Side-chain swaps in a minibinder against a DUF985 domain-containing protein

The target is a DUF985 domain-containing protein: MKPPVPATAQRLSLSPHPEGGWYRRIYTAATSVELPDRGARPTATLIHYLLRPGERSAWHTVRSDELWLWQGGGPLRLITAEPGEGPDPTRTTTTVLGSSSDSAEGQSLHALVPARAWQSAEPASDQEVLLTCLVTPGFDFADLTFASEDAAGHAASLAADL

The starting binder is: GLVQQGTDANDEVFEKTAVVAYELGDDYGRKIGQKLHRHYNKLIEKGISDEDIQELIDMIDEILEEEDPEERIEMLEELLELMEEFVEEYQ

Predicted complex (target, then binder):
Amino acid sequence: MKPPVPATAQRLSLSPHPEGGWYRRIYTAATSVELPDRGARPTATLIHYLLRPGERSAWHTVRSDELWLWQGGGPLRLITAEPGEGPDPTRTTTTVLGSSSDSAEGQSLHALVPARAWQSAEPASDQEVLLTCLVTPGFDFADLTFASEDAAGHAASLAADL
Amino acid sequence: GLVQQGTDANDEVFEKTAVVAYELGDDYGRKIGQKLHRHYNKLIEKGISDEDIQELIDMIDEILEEEDPEERIEMLEELLELMEEFVEEYQ
Repeated sequence: MKPPVPATAQRLSLSPHPEGGWYRRIYTAATSVELPDRGARPTATLIHYLLRPGERSAWHTVRSDELWLWQGGGPLRLITAEPGEGPDPTRTTTTVLGSSSDSAEGQSLHALVPARAWQSAEPASDQEVLLTCLVTPGFDFADLTFASEDAAGHAASLAADL
Repeated sequence: GLVQQGTDANDEVFEKTAVVAYELGDDYGRKIGQKLHRHYNKLIEKGISDEDIQELIDMIDEILEEEDPEERIEMLEELLELMEEFVEEYQ
């Protein structure tokens, strides 16, 4: 009854991520900093992150800055909103990540999501998408917050209509 | 995650609950995984003891090893109840 592990996830030794998709930590900085509100964190962490068609990164925040670095596959639709109790569906920004940085095609090689901003992502085509996600100061699961079901559903529906 | 990403017991709970959530399937798994994540974050904030963390890990390991879908659901419900009890106790 267990669902099969996707071929790319097997090849890259990826595991399910709580936000959705597949990941593996590939770098943890040896240097740490003490943060007054969170204790010690590595100065940076990096993961492989895979999203297949039909998968998504659920609406969430992270208490550190996150860089999404497109690595291959199809384009990714990254949707962000300002910090708050939930993603504000009337104030979202969509960034498409992909192989071209040509503004005429509208794709970027990277995107920065500032700390505490709401973020969600999904493949923008029928192809899987491979990314590297850098978090600085480094990621800890305690820094990850999911949107409530009502706010996530409303924001996702509005973003799809745009 | 990999072992060298942090053998922190907290990371083990988060990573294993994500695997459990994936194995439950689409929307149901996602909802349960997010609920487990929220409950455990509350326990971290309240200073959950190493002994209680190990109890959660042991239950999660049993769920991961169980092949009967109905039994896994029952065991998952027991895990959620235990986390809720811990949230109450650590107030």

All structures and binding effects described here are predictions, not measurements.

Problem: Would E15P with L64T improve the starting binder?

Solution: No, a setback is predicted. P15 still rests against target F141, but position 64 loses its backbone hydrogen bond to target K2. The binder shifts, Y22 losing a hydrogen bond and Q34 gaining one. Proline may also distort the first helix.

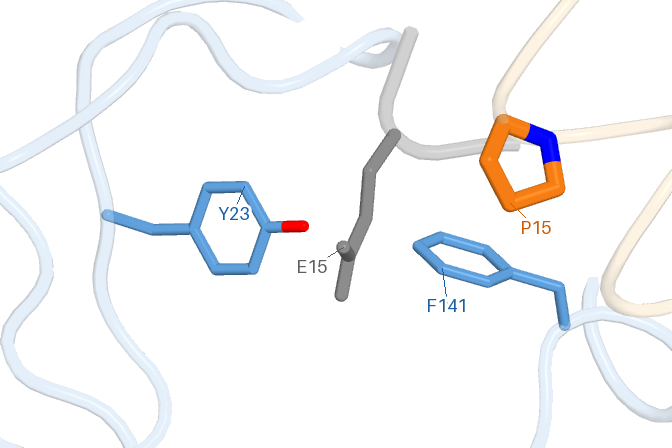
E15P is shown near target Y23 and F141, with the old side chain gray, the new orange and target residues blue. Only one of the repeated predictions is pictured each time, with dashes for its possible hydrogen bonds; the text counts only contacts that most of the models share.

Problem: With Q5D and Y22L, should we expect improvement?

Solution: No, expect a decline. Y22 lies against target P3, P16 and W22 and hydrogen-bonds to the target's P4 backbone, while Q5 makes no lasting contact. The variant cannot be placed reliably, perhaps because leucine lacks tyrosine's ring and hydroxyl.

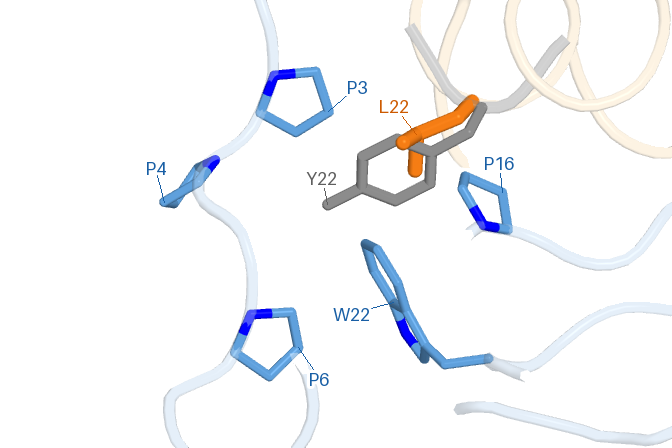
Y22L is shown with target P3, P4, P16 and W22.

Problem: E15Q with A18I would impair recognition. True?

Solution: True, recognition is predicted to suffer. E15 meets target F141, and A18 fits against target P16, H17 and P18. Isoleucine may crowd that spot, but the variant's placement is uncertain and either swap could be responsible.

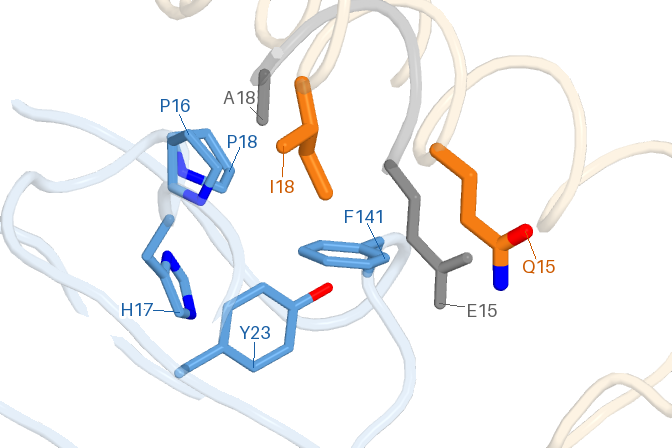
A18I and E15Q are shown with target P16, H17, P18 and F141.

Problem: Would a variant carrying L2Q, F14W and Y22L beat the parent sequence, the best design so far?

Solution: Probably not; it is predicted to fall short. L2 has no stable contact, whereas F14 touches target F141. Again a variant with Y22L finds no clear binding position, which casts suspicion on losing the tyrosine.

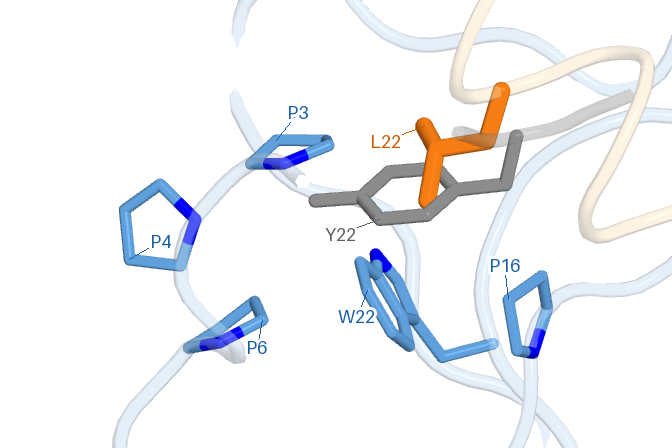
Y22L is shown beside target P3, P4, P16 and W22.

Problem: What happens to binding with D11N and F14Y?

Solution: Predicted binding improves greatly. D11 sits near target D140, negative beside negative; neutral N11 instead lies against target F141, which Y14 also touches as the binder shifts. Relief of repulsion is plausible, though the swaps are not separated. Both enter the parent sequence.

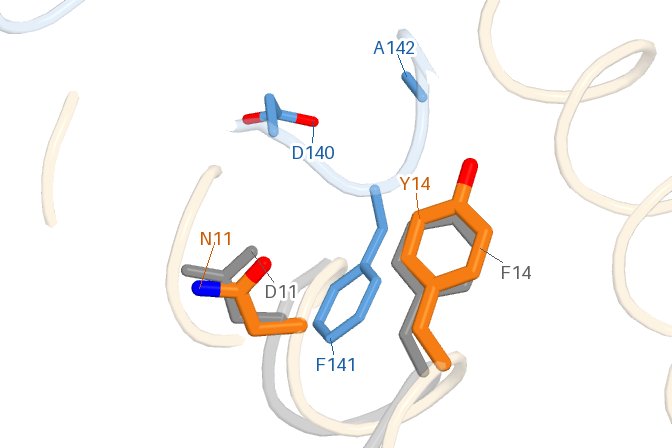
F14Y and D11N are shown with target D140, F141 and A142.

Problem: Is E23D with K42R affinity-enhancing, affinity-reducing or neutral?

Solution: Neutral, as modelled. The shorter D23 keeps the salt bridge to target K2 while losing touch with target P3, and position 42 engages nothing on the target either way. Neither swap is kept.

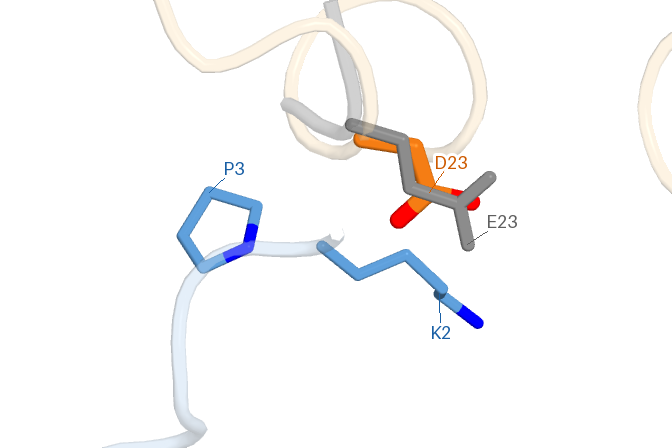
E23D is shown with target K2 and P3.

Problem: Would adopting E23D and N41Y improve our binder?

Solution: No, a large setback is predicted. N41 touches target A142 and hydrogen-bonds to the target's L144 backbone; the variant has no dependable placement. Since the previous trial tolerates E23D, the bulky tyrosine is the likelier cause.

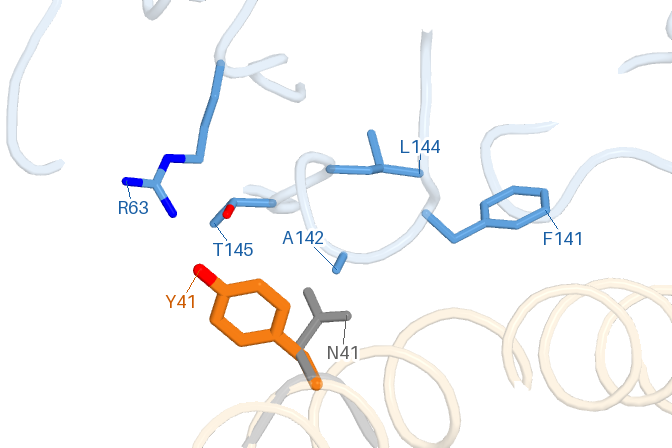
N41Y is shown with target F141, A142, L144 and T145.

Problem: If we introduce L36A and I53V, should the binder improve?

Solution: Yes, improvement is expected. These positions, in the second and third helices, have no consistent target contact before or after, so contacts do not explain the gain. Both swaps join the parent sequence.

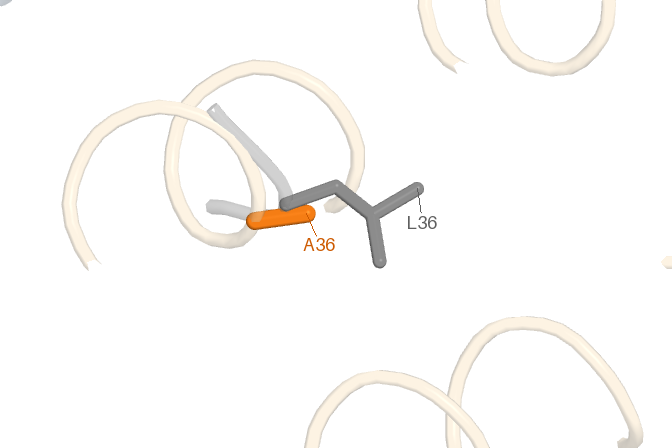
L36A is shown, with no target residue near enough to draw.

Problem: Y14I, D27Y and R30E together would impair recognition. True?

Solution: True, and the predicted loss is large. I14 keeps target F141 and adds target P18, E30 gains a salt bridge to target R56, and Y27 stays unengaged. However, H37 leaves target P18 and N41 leaves target A142, losses that may outweigh the additions.

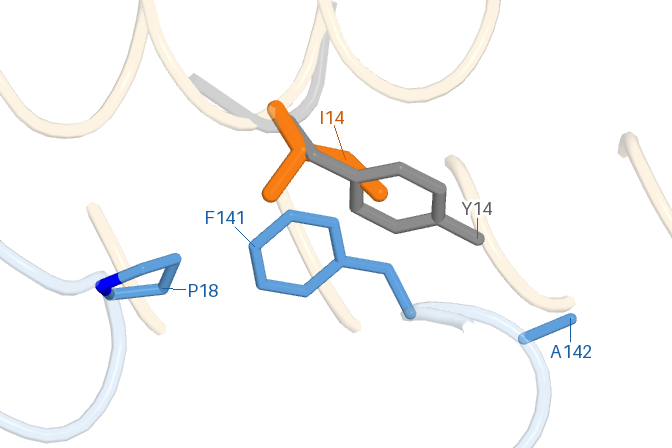
Y14I is shown with target P18, F141 and A142.

Problem: If built, would the E15I and H37I variant outbind the parent sequence?

Solution: Probably not; it is computed to fall far short, with no trustworthy placement. E15 touches target F141. H37 nestles among target P18, F141, L144 and F146, hydrogen-bonding to the target backbone at F141 and L144. Isoleucine's side chain cannot make such bonds, a likely handicap.

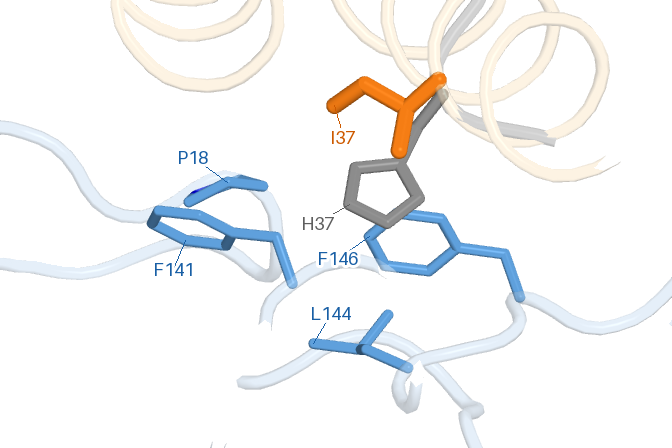
H37I, laid onto the earlier design's pose, is shown with target P18, F141, L144 and F146.

Problem: How does binding respond to Y22V, Q34R and I44L?

Solution: It is predicted to deteriorate. V22 retains target P16 and W22 but loses target P3 and the hydrogen bond to target P4, while N11 leaves target F141. R34 adds target A58 and L44 grazes target A142, apparently without compensating.

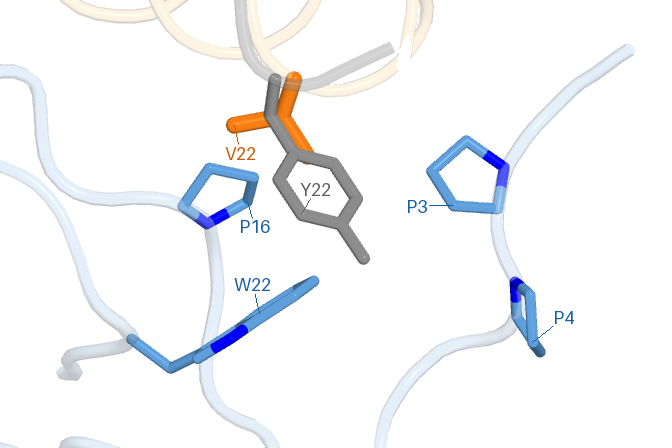
Y22V is shown with target P3, P4, P16 and W22.

Problem: Does V19N with R38Y enhance affinity, reduce it or leave it level?

Solution: It reduces predicted affinity. Y38 loses arginine's hydrogen bond to the target's A147 backbone, and the binder shifts, parting H37 from target P18. N19 still meets target P16, though a polar amide may suit that nonpolar ring less than valine does.

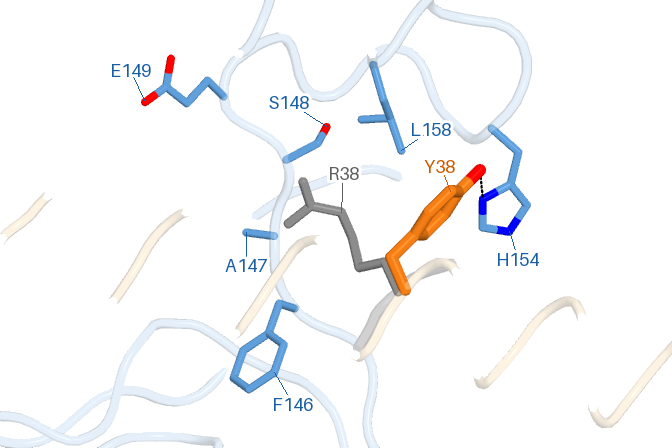
R38Y is shown with target F146, A147 and S148.

Problem: Would trading the parent sequence for the Y14F and Q34Y variant help?

Solution: No, the computed setback is large. F14 still meets target F141, and Y34 keeps target F146 while adding target E19 and A58. Yet H37 loses target P18 and N41 loses target A142. Either the missing hydroxyl at 14 or the new ring at 34 could be responsible.

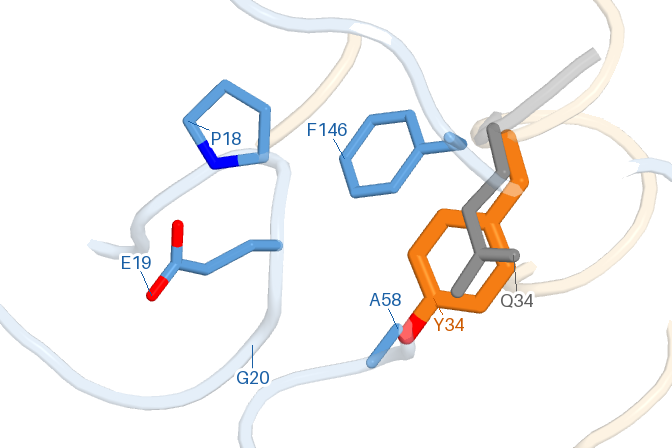
Q34Y is shown with target E19, A58 and F146.

Problem: Should we expect a better binder from E23R and H37Y?

Solution: No, expect a steep decline. R23 turns the salt bridge with target K2 into a meeting of positive charges. Y37 keeps histidine's neighbours but loses the hydrogen bond to target L144, and the binder shifts. Both swaps plausibly hurt.

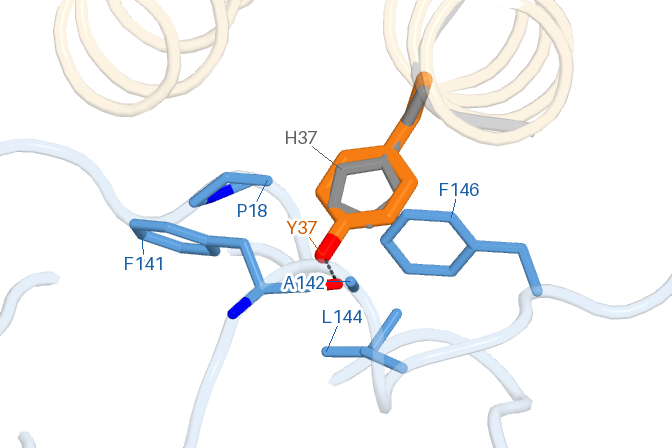
H37Y is shown with target P18, F141, L144 and F146.

Problem: G25I with H37M would impair recognition. True?

Solution: True, severe impairment is predicted, and no reliable arrangement emerges. Methionine cannot reproduce histidine's hydrogen bonds to the target backbone. G25 has no regular target contact, but its loop may need glycine's flexibility.

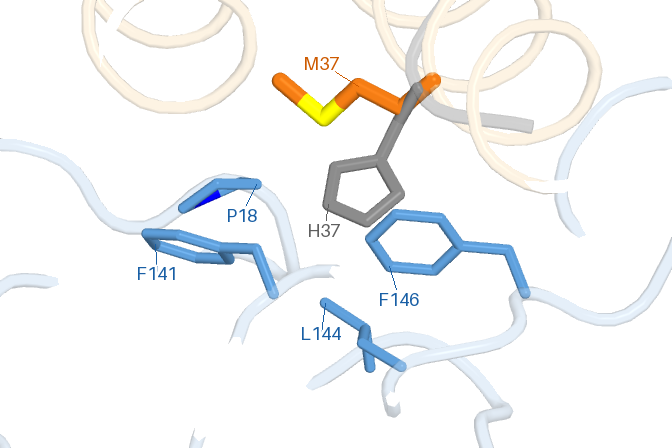
H37M is shown with target P18, F141, L144 and F146.

Problem: Would a binder built with Y14W and E23F beat the parent sequence?

Solution: Probably not; its predicted binding is much weaker. W14 reaches target A142 as well as F141, while F23 touches target K2 and P3 without the salt bridge. The binder moves and N11, H37 and N41 lose contacts, suggesting a cost from bulk, lost charge or both.

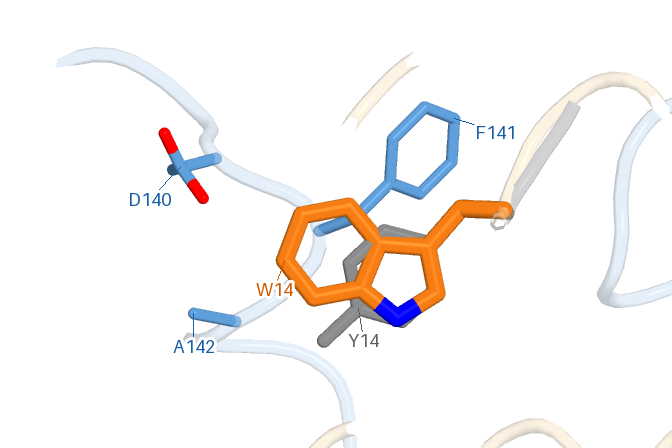
Y14W is shown with target D140, F141 and A142.

Problem: What happens when the binder carries I32L, Q34R and R72M?

Solution: Binding is predicted to improve. R34 keeps target F146 and also reaches target A58 and D161, where positive charge may be welcome. Positions 32 and 72 remain without stable target contacts but could contribute indirectly. Q34R also features in a losing trial, where Y22V may mask a benefit. All three swaps enter the parent sequence.

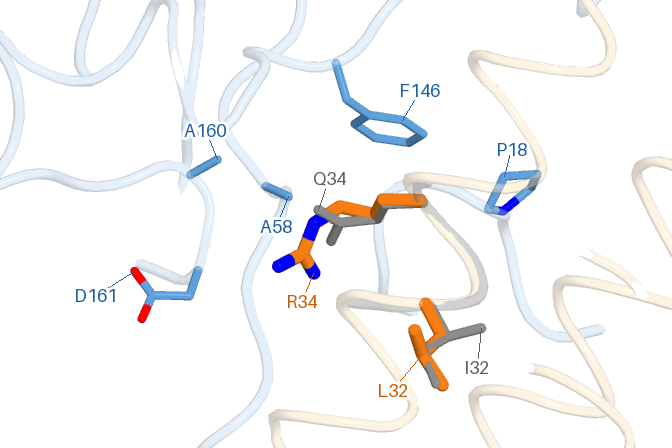
Q34R and I32L are shown with target A58, F146 and D161.

Problem: Is N11W with M72F affinity-enhancing, affinity-reducing or neutral?

Solution: Strongly affinity-reducing, by prediction. W11 spreads beyond target F141 to target P18, Y23 and F139, while F72 stays out of the interface. The binder shifts: Q4 and T7 gain contacts, but E15 and E23 lose packing and Y22 loses its hydrogen bond. The large ring may lever the first helix out of place.

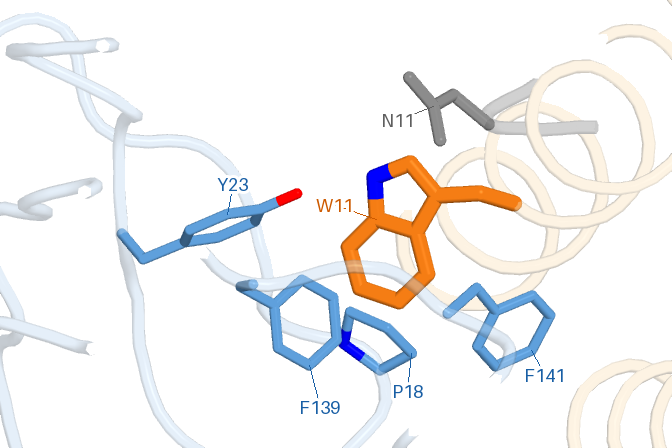
N11W is shown with target P18, Y23, F139 and F141.

The best design overall, predicted to bind far better than the start, carries D11N, F14Y, I32L, Q34R, L36A, I53V and R72M: GLVQQGTDANNEVYEKTAVVAYELGDDYGRKLGRKAHRHYNKLIEKGISDEDVQELIDMIDEILEEEDPEEMIEMLEELLELMEEFVEEYQ

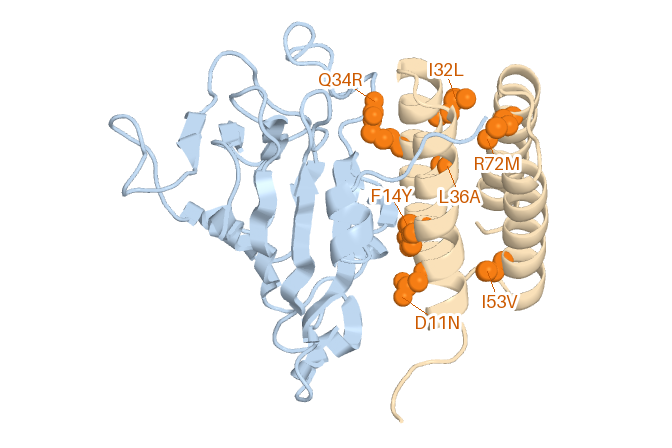
The final complex is shown with the target pale blue, the binder pale orange and side chains that differ from the start as orange spheres.

What does this target want from a binder? Because swaps come in groups, individual preferences are inferences. On the binder's first helix, the predictions favor a modest, neutral N11, with Y14 and E15, around target F141. They also favor small, nonpolar A18 and V19 against target P18 and P16, a tyrosine at 22 that both packs and hydrogen-bonds, and an acid at 23 facing target K2.

On the second helix, they favor H37 and N41 as hydrogen-bond partners for the target backbone, with long arginines at 34 and 38 against target F146. The binder's L64 adds a backbone hydrogen bond to target K2.

They disfavor like charges near target D140 or K2, tryptophan at 11 or 14, aliphatic replacements for Y22, tyrosine at 41 and every tested replacement of H37. Extra contacts repeatedly fail to help when established ones are lost along the way.